The target is the bacterial flagellar secretion chaperone FliS.

Target sequence: MYTNKSKNLQKYKLTEESSFIVKDKSAVISAILIELKRSMNIVVEKIESTKEWKPSDEDIKLKNTHFTKALTAIYSLQVSLNFDEGGNIALKLFQLYEYCRQQLIKGYSKKVVSGIKKAVEAIVSISEAWQIGVKNAKTA

Starting antibody Fv, numbered sequentially along each chain: VH: QVQLVQSGAEVKKPGASVKVSCKAFGYSFIRQYMHWVRQAPGQGLEWVGWILPVLGKTNYAQKFQGRVTMTRDTSISTAYMELSRLRSDDTAVYYCARGRLGYLILDIWGQGTMVTVSS VL: DIQMTQSPSSVSASVGDRVTIACRASESVDLFLNWYQQRPGKAPQLLIYATDKLESGVPSRFSGSGSGTDFTLTINSLQPEDFATYYCQQNVEVPLTFGGGTKLEIK

Folding the sequences together gives this model.
């Protein structure tokens, strides 16, 4: 079930002047994390399917499209961090997103999936911790 | 309005050090890489390194390792590049540039700082 | 380090001409290739990122193409403001490296 979530996330990313348009940051951040995980998994899948012989044009296009979407999502996540309120947690998240970006670029360029898979695991952990943090903020 | 404003021209003798500043306006300084790129007169562009202001983490081209130090002051949104043990072939315009999308794209450049090293 | 080679080193052309500038990487950079324009006495300005994505405000007469090791900047219908030096730059890995530049001169 592929939806318009990626178009909406790209809309938020493309509006440099509108970093303040995002009113419900927790919901938008959750959506970006979900789309990032999805796009990285598609990149992993398409690296493997395009590696061994003449790959289909569709698979190459999907690989490239989702690579771009994943980079965009990582940028949006890093831009959204509030270091004044988030403190050390925001610094650690920024560093983890940077790790994900480095692994994504390296794996895509070298056609090696292991680093990207580790980045997916990190994104899953971040998404779970984020959802716990949202719950705790709402109980205040 | 996004812009980078650099300190003024410097004239130095061989063996001295120079520290160039780059003040950022109109964007979140701590979230974006700051790159330093130099250009000797009549020559092309040469990457010196980057700093990530939120972490203070740096990466230098091997040619400058041991001679360059990049720092920042996040309270005034300013990046610094210090180059020590200057030689005549360090004469160049030194640019700071913002790394949009991490370090992938150098999308906003400072006006440049001419550093002249002469006896 | 990834070495970037541009050709030609200079080109003379007239207003209205079509110009093509080549950039070659010593190893694959995939799509991680940017183009910059530098007018005399000015800082470089980003033209194109990710091989073929035009930066905001860049006229549509500029286009980029290529992948892997071979890349091209094309300028259709040259305008007087396009006479400058153009640099390609890989950003797949550090150290970031630039091509040697191509000076576009008025004929």
């Amino acid at each position: 079930m592929y939806t318009n979530k990626s178009k909406n996330l790209q809309k938020y990313k493309l509006t440099e002047e509108s970093s303040f348009i995002v009113k419900d940051k927790s919901a938008v951040i959750s959506a970006i994390l979900i789309e990032l995980k999805r796009s990285m998994n598609i990149v992993v899948e398409k690296i493997e399917s395009t590696k061994e012989w003449k790959p289909s044009d569709e698979d190459i296009k999907l690989k490239n499209t989702h690579f771009t979407k994943a980079l965009t999502a990582i940028y949006s996540l890093q831009v959204s961090l509030n270091f004044d309120e988030g403190g050390n947690i925001a610094l650690k998240l920024f560093q983890l997103y940077e790790y994900c970006r480095q692994q994504l670029i390296k794996g895509y360029s070298k056609k090696v999936v292991s680093g990207i898979k580790k980045a997916v695991e990190a994104i899953v952990s971040i998404s779970e911790a984020w959802q716990i943090g949202v719950k705790n903020a709402k109980t205040a | 309005q996004v812009q980078l404003v650099q300190s003024g021209a410097e004239v130095k003798k061989p063996g001295a050090s120079v520290k160039v500043s780059c003040k950022a306006f109109g964007y979140s300084f701590i979230r974006q890489y700051m790159h330093w790129v130099r250009q000797a007169p009549g020559q092309g562009l040469e990457w010196v390194g980057w700093i990530l202001p939120v972490l203070g983490k740096t990466n230098y081209a091997q040619k400058f390792q041991g001679r360059v130090t990049m720092t920042r002051d996040t309270s005034i949104s300013t990046a610094y590049m210090e180059l020590s043990r200057l030689r005549s072939d360090d004469t160049a315009v030194y640019y700071c540039a913002r790394g949009r999308l991490g370090y992938l794209i150098l999308d906003i450049w400072g006006q440049g700082t001419m550093v002249t090293v002469s006896s | 380090d990834i070495q970037m080679t541009q050709s030609p080193s200079s080109v003379s052309a007239s207003v209205g001409d079509r110009v093509t500038i080549a950039c070659r990487a010593s190893e694959s950079v995939d799509l991680f290739l940017n183009w910059y324009q530098q007018r005399p006495g000015k800082a470089p300005q980003l033209l194109i990122y990710a091989t073929d994505k035009l930066e905001s405000g860049v006229p549509s007469r500029f286009s980029g193409s290529g992948s892997g090791t071979d890349f091209t900047l094309t300028i259709n219908s040259l305008q007087p403001e396009d006479f400058a030096t153009y640099y390609c730059q890989q950003n797949v890995e550090v150290p970031l490296t630039f091509g040697g530049g191509t000076k576009l001169e008025i004929k």

Every structure here is modelled, and every verdict on binding is a prediction drawn from those models, not a measurement.

## Candidate 1: VH R31E and V54Y

Together, the VH R31E and VH V54Y substitutions are predicted to reduce affinity sharply. In the starting design, the first incumbent, VH R31 hydrogen-bonds to the backbone of FliS Q78, V79 and L81, and both it and VH V54 rest against FliS F83 and F94. Glutamate cannot donate hydrogen bonds to backbone carbonyls, and tyrosine may crowd the phenylalanines. Either could be responsible, and the candidate has no reliable pose to inspect.

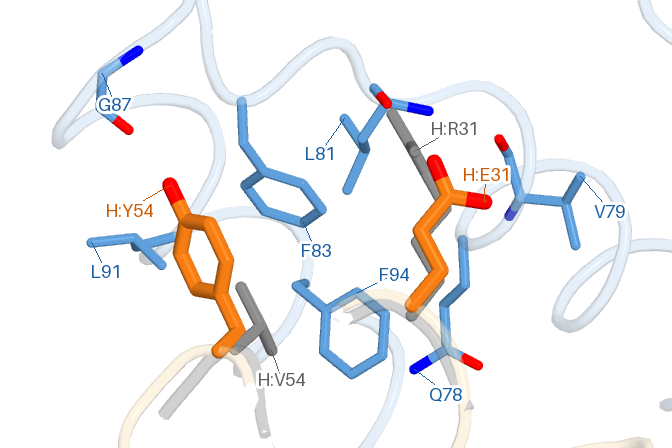
VH R31E and V54Y laid onto the earlier pose near FliS Q78, V79, L81, F83 and F94, with old side chains gray, new ones orange and target residues blue. In every panel, a dashed line is a polar contact in that particular model; some don't hold up in repeat predictions, and the text doesn't count them.

## Candidate 2: VH L101K

VH L101K probably makes a much worse binder. The incumbent's leucine, in CDR-H3, lies against FliS Y75, whereas the lysine cannot be placed with confidence. A charge is plausibly costly to bury beside this aromatic ring.

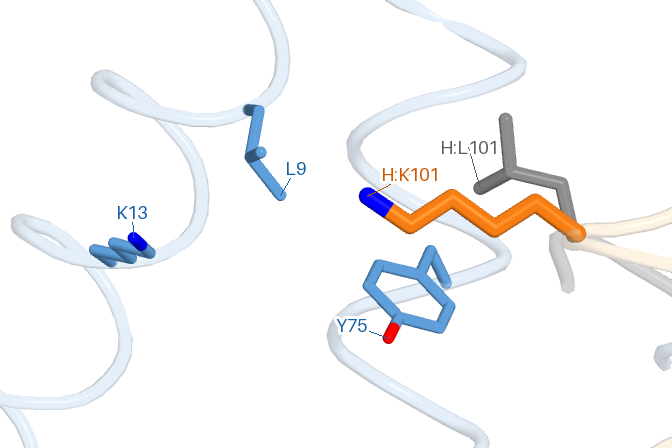
VH L101K with FliS L9, K13 and Y75.

## Candidate 3: VH I30L and Y103N

VH I30L with VH Y103N is expected to leave the Fv a far weaker binder. In the incumbent, VH I30 touches FliS F83 and VH Y103 lies against FliS R101. Leucine branches differently from isoleucine, and asparagine lacks the broad face that a ring offers an arginine. The new contacts are uncertain, and the two effects cannot be separated.

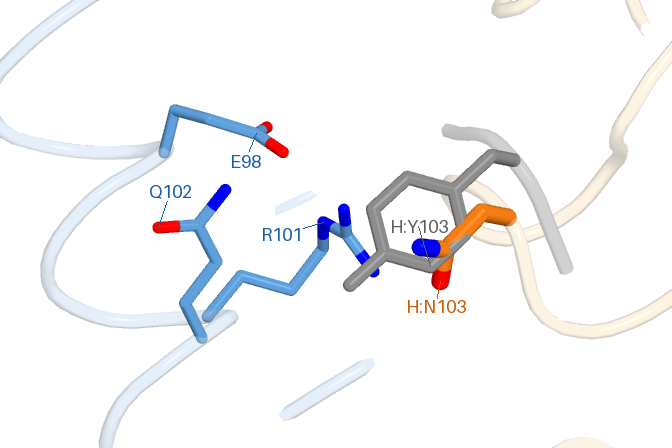
VH Y103N with FliS E98, R101 and Q102.

## Candidate 4: VH I30V and Y103K

In the presence of VH I30V and VH Y103K, modelled binding appears greatly diminished, and no dependable pose emerges. Valine may fall short of FliS F83, while lysine would bring a like charge toward FliS R101. Losing the tyrosine ring could explain both this candidate and the previous one, but both also lose VH I30.

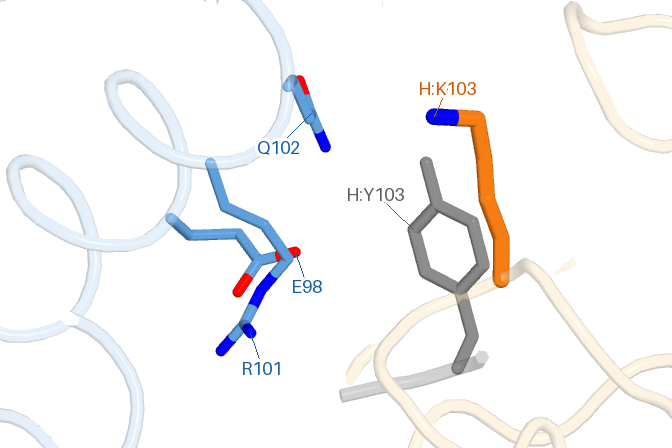
VH Y103K with FliS E98, R101 and Q102.

## Candidate 5: VH R31L

The likely effect of VH R31L is that binding gets weaker. Leucine offers nonpolar surface for FliS V79, F83 and F94, but its side chain cannot replace the arginine's hydrogen bonds to the target backbone. Although its placement is unresolved, this lone substitution suggests that hydrophobic contact is not enough at this CDR-H1 position.

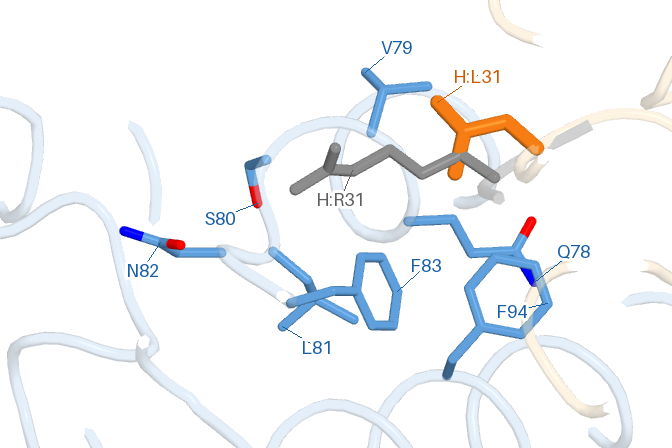
VH R31L with FliS Q78 through F83, and F94.

## Candidate 6: VH L55K and VL F32Y

The VH L55K and VL F32Y substitutions jointly reduce predicted affinity. In the incumbent, VH L55 meets FliS L91 and Q95, and VL F32 sits among FliS F67, I105 and Y108. Each substitution adds a polar group to a largely nonpolar contact, where shedding water could be costly. Without a trustworthy pose, neither can be singled out.

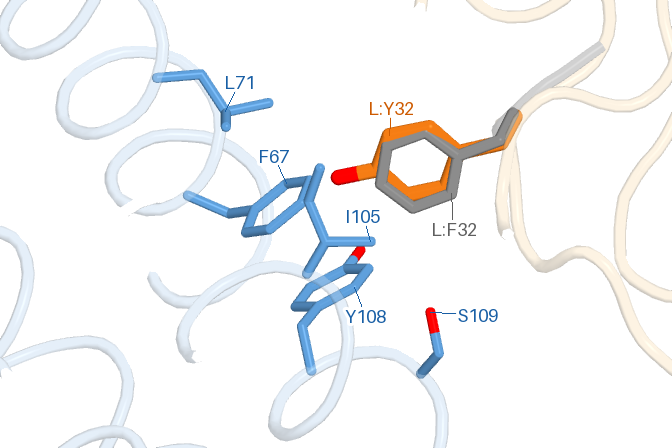
VL F32Y laid onto the earlier pose near FliS F67, I105 and Y108.

## Candidate 7: VH L101W and L104W

The pairing of VH L101W and VH L104W probably gives a worse binder. The first leucine contacts FliS Y75, while the second only grazes FliS I105. Tryptophans could in principle cover more surface, but the model finds no convincing arrangement for them. Two bulky rings may be more than CDR-H3 can fit against these helices.

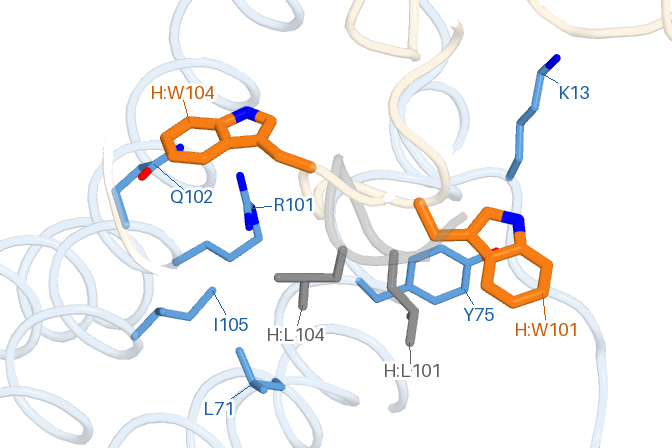
VH L101W and L104W with FliS L71, Y75, R101 and I105.

## Candidate 8: VH Y33L and G102R

VH Y33L with VH G102R is predicted to leave the Fv a much weaker binder. Leucine cannot keep the hydrogen bond from VH Y33 to FliS E98. VH G102 lightly touches FliS R101, so an arginine there would add bulk and positive charge near another arginine. Both explanations are plausible, but the candidate's pose is too uncertain to test them.

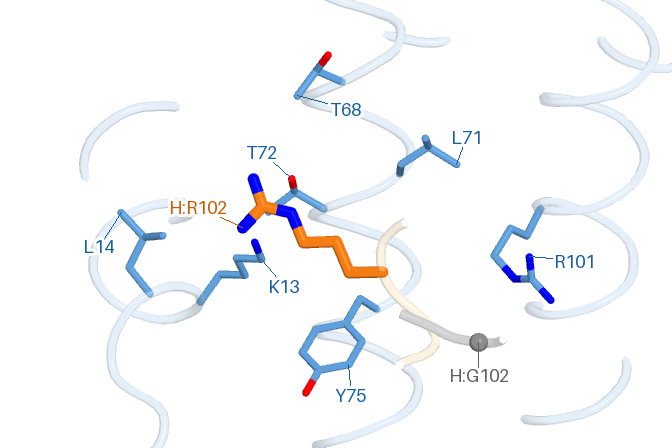
VH G102R laid onto the earlier pose near FliS L71, Y75 and R101.

## Candidate 9: VH Y33Q

With VH Y33Q present, computed binding appears diminished. The tyrosine both leans on FliS E98 and hydrogen-bonds to it, while the glutamine has no well-defined placement. Since glutamine can also donate a hydrogen bond, the loss suggests that the ring's reach, rigidity or surface matters too.

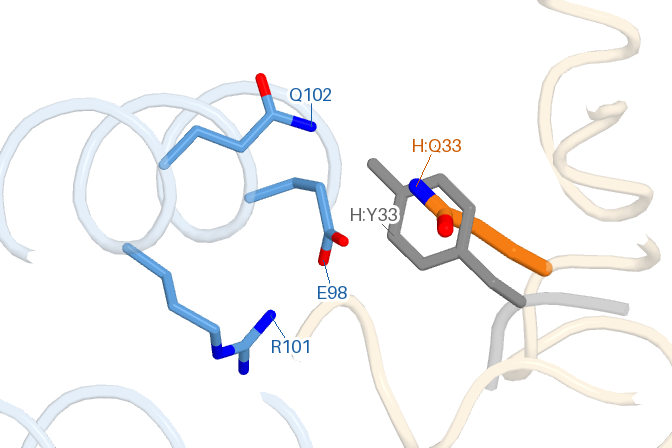
VH Y33Q with FliS E98, R101 and Q102.

## Candidate 10: VH L55I

The expected effect of VH L55I is weaker binding. Isoleucine matches leucine in size and is similarly hydrophobic, but it branches nearer the backbone. That may spoil the fit against FliS L91 and Q95 or strain CDR-H2, though no reliable pose shows which. The starting design remains the incumbent.

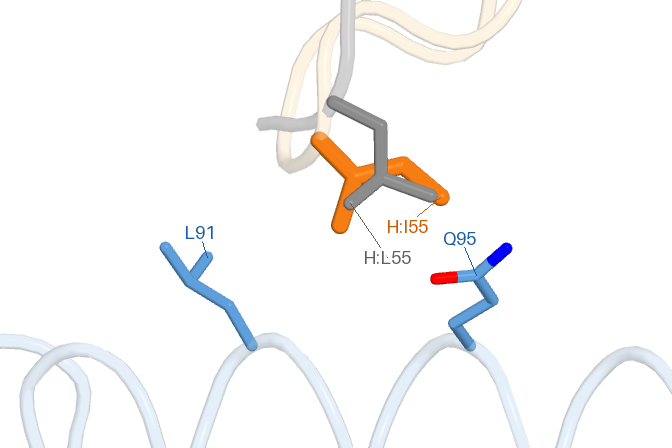
VH L55I with FliS L91 and Q95.

## Candidate 11: VH L104D and VL D30S

The VH L104D and VL D30S substitutions are predicted to enhance affinity greatly. VH position 104 trades a glancing contact with FliS I105 for one with FliS R101, whose charge complements the aspartate. VL D30 only brushes FliS Y108 and S109, whereas the smaller, neutral serine settles against S109.

The pose also shifts. VH L101 gains contacts with FliS Q78 and F94, the backbone of VH G102 hydrogen-bonds to FliS R101, and VH L55 loses contact with FliS L91. The benefit may come from this wider reseating and cannot be assigned to either substitution alone. Both are carried forward in the new incumbent.

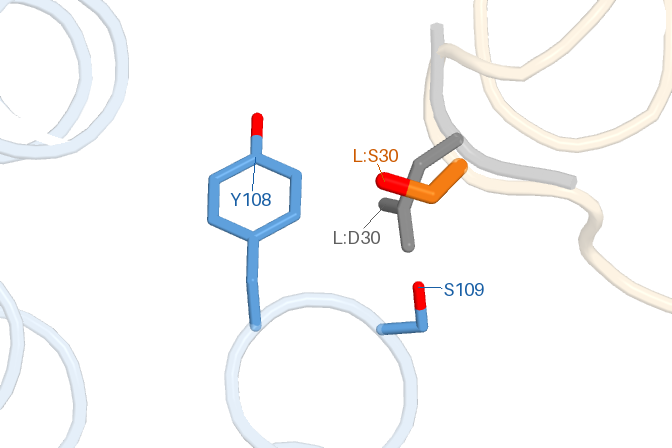
VL D30S with FliS Y108 and S109.

## Candidate 12: VL L31M

VL L31M probably yields a much worse binder than the incumbent. The leucine, in CDR-L1, rests on FliS Y108, and the methionine meets FliS F67 instead. Elsewhere VH R31 loses contact with FliS F94, while VH L55 regains FliS L91 and VH D104 forms a salt bridge with FliS R101. This mix of gains and losses does not readily explain so large a decline, and the leucine stays.

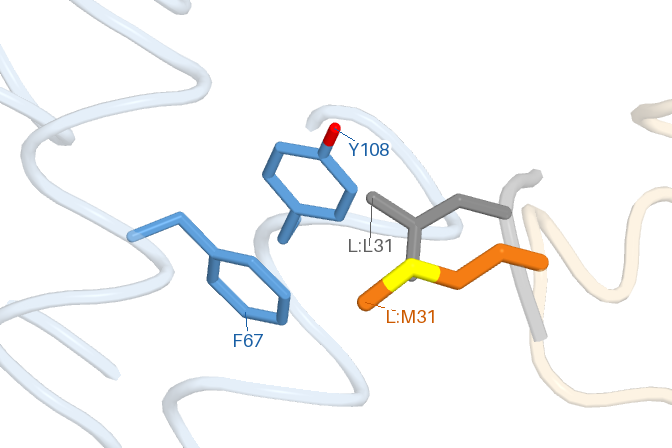
VL L31M with FliS F67 and Y108.

## Candidate 13: VL E93Y

VL E93Y is expected to leave the Fv a far weaker binder. The glutamate, in CDR-L3, forms a salt bridge with FliS K110 that a neutral tyrosine cannot reproduce. The candidate has no credible pose, so the lost charge pair is only a likely cause, and added bulk may contribute.

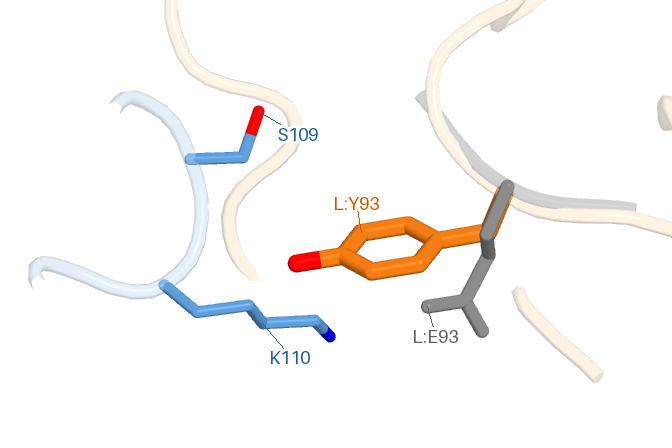
VL E93Y laid onto the earlier pose near FliS S109 and K110.

## Candidate 14: VH G56N

In the presence of VH G56N, modelled binding appears enhanced. Neither glycine nor asparagine at this CDR-H2 position makes lasting contact with the target, but the pose shifts and the neighbouring VH L55 gains contact with FliS F94. The effect is presumably indirect, perhaps through the shape of the loop. This candidate becomes the incumbent.

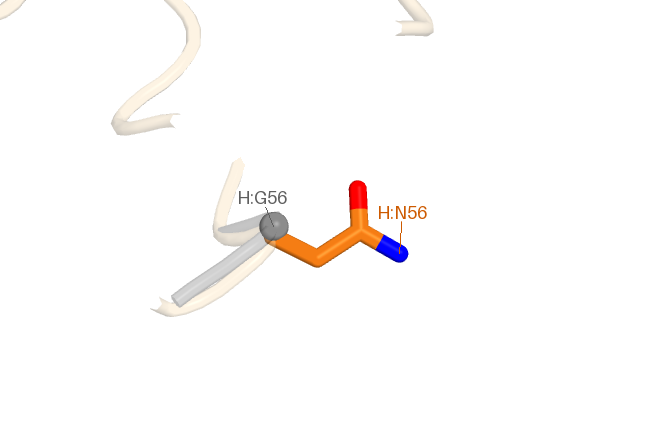
VH G56N, with the old binder laid onto the new pose and no FliS residue close enough to draw.

## Candidate 15: VH G102P

The likely effect of VH G102P is that binding gets stronger. Proline keeps the backbone hydrogen bond to FliS R101 and sets its ring against FliS L71 and Y75, where glycine has no side chain to offer. VH Q32 gains a hydrogen bond to FliS Y75, VH L101 exchanges FliS Q78 and F94 for R101, and VH Y103 loses a contact with FliS F67. Added nonpolar contact and a stiffer CDR-H3 could both contribute, and the substitution is kept.

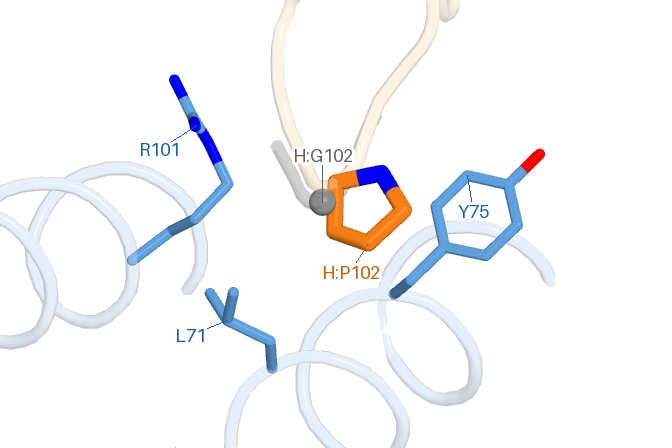
VH G102P with FliS L71, Y75 and R101.

## The resulting design

Candidate 15 is the best of the series and is predicted to bind far better than the starting design. It carries VH G56N, G102P and L104D, together with VL D30S.

Final sequence: VH: QVQLVQSGAEVKKPGASVKVSCKAFGYSFIRQYMHWVRQAPGQGLEWVGWILPVLNKTNYAQKFQGRVTMTRDTSISTAYMELSRLRSDDTAVYYCARGRLPYDILDIWGQGTMVTVSS VL: DIQMTQSPSSVSASVGDRVTIACRASESVSLFLNWYQQRPGKAPQLLIYATDKLESGVPSRFSGSGSGTDFTLTINSLQPEDFATYYCQQNVEVPLTFGGGTKLEIK

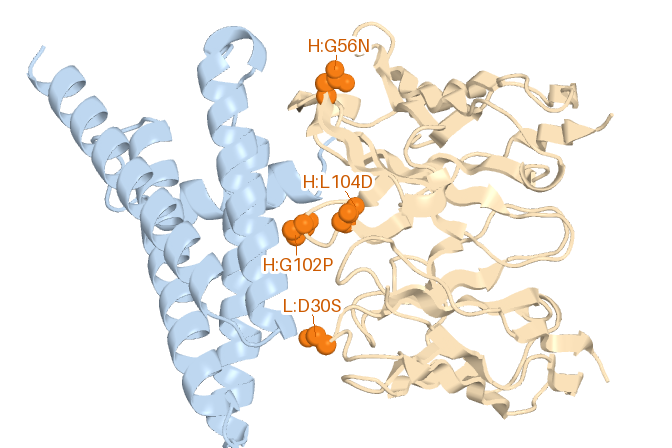
The whole final complex, with FliS pale blue, the Fv pale orange and the side chains that differ from the start as orange spheres.

## What FliS asks of a binder

The predictions favor closely fitted, mostly nonpolar side chains on three patches. VH I30, L52, V54 and L55 cover the surface around FliS F83, L91 and F94. VH L101, P102 and Y103 cover FliS L71 and Y75, with proline preferred to glycine. VL L31 and F32 cover FliS F67, I105 and Y108.

Around these patches, the models favor specific polar partners: arginine at VH 31 for the backbone of FliS L81, tyrosine at VH 33 for FliS E98 and Q102, and glutamate at VL 93 for FliS K110. VH Q32 and the backbone of VH P102 add hydrogen bonds to FliS Y75 and R101, respectively. Aspartate at VH 104 and serine at VL 30 are favored as a pair, and asparagine at VH 56 seems to help indirectly.

The predictions argue against replacing VH R31, VH Y33 or VL E93, and against lysine at VH 101. Large side chains added to CDR-H3 also fare poorly, though that evidence comes only from paired substitutions. Even the conservative VH L55I and VL L31M lower predicted affinity, which suggests that this surface selects for side-chain shape as well as hydrophobicity.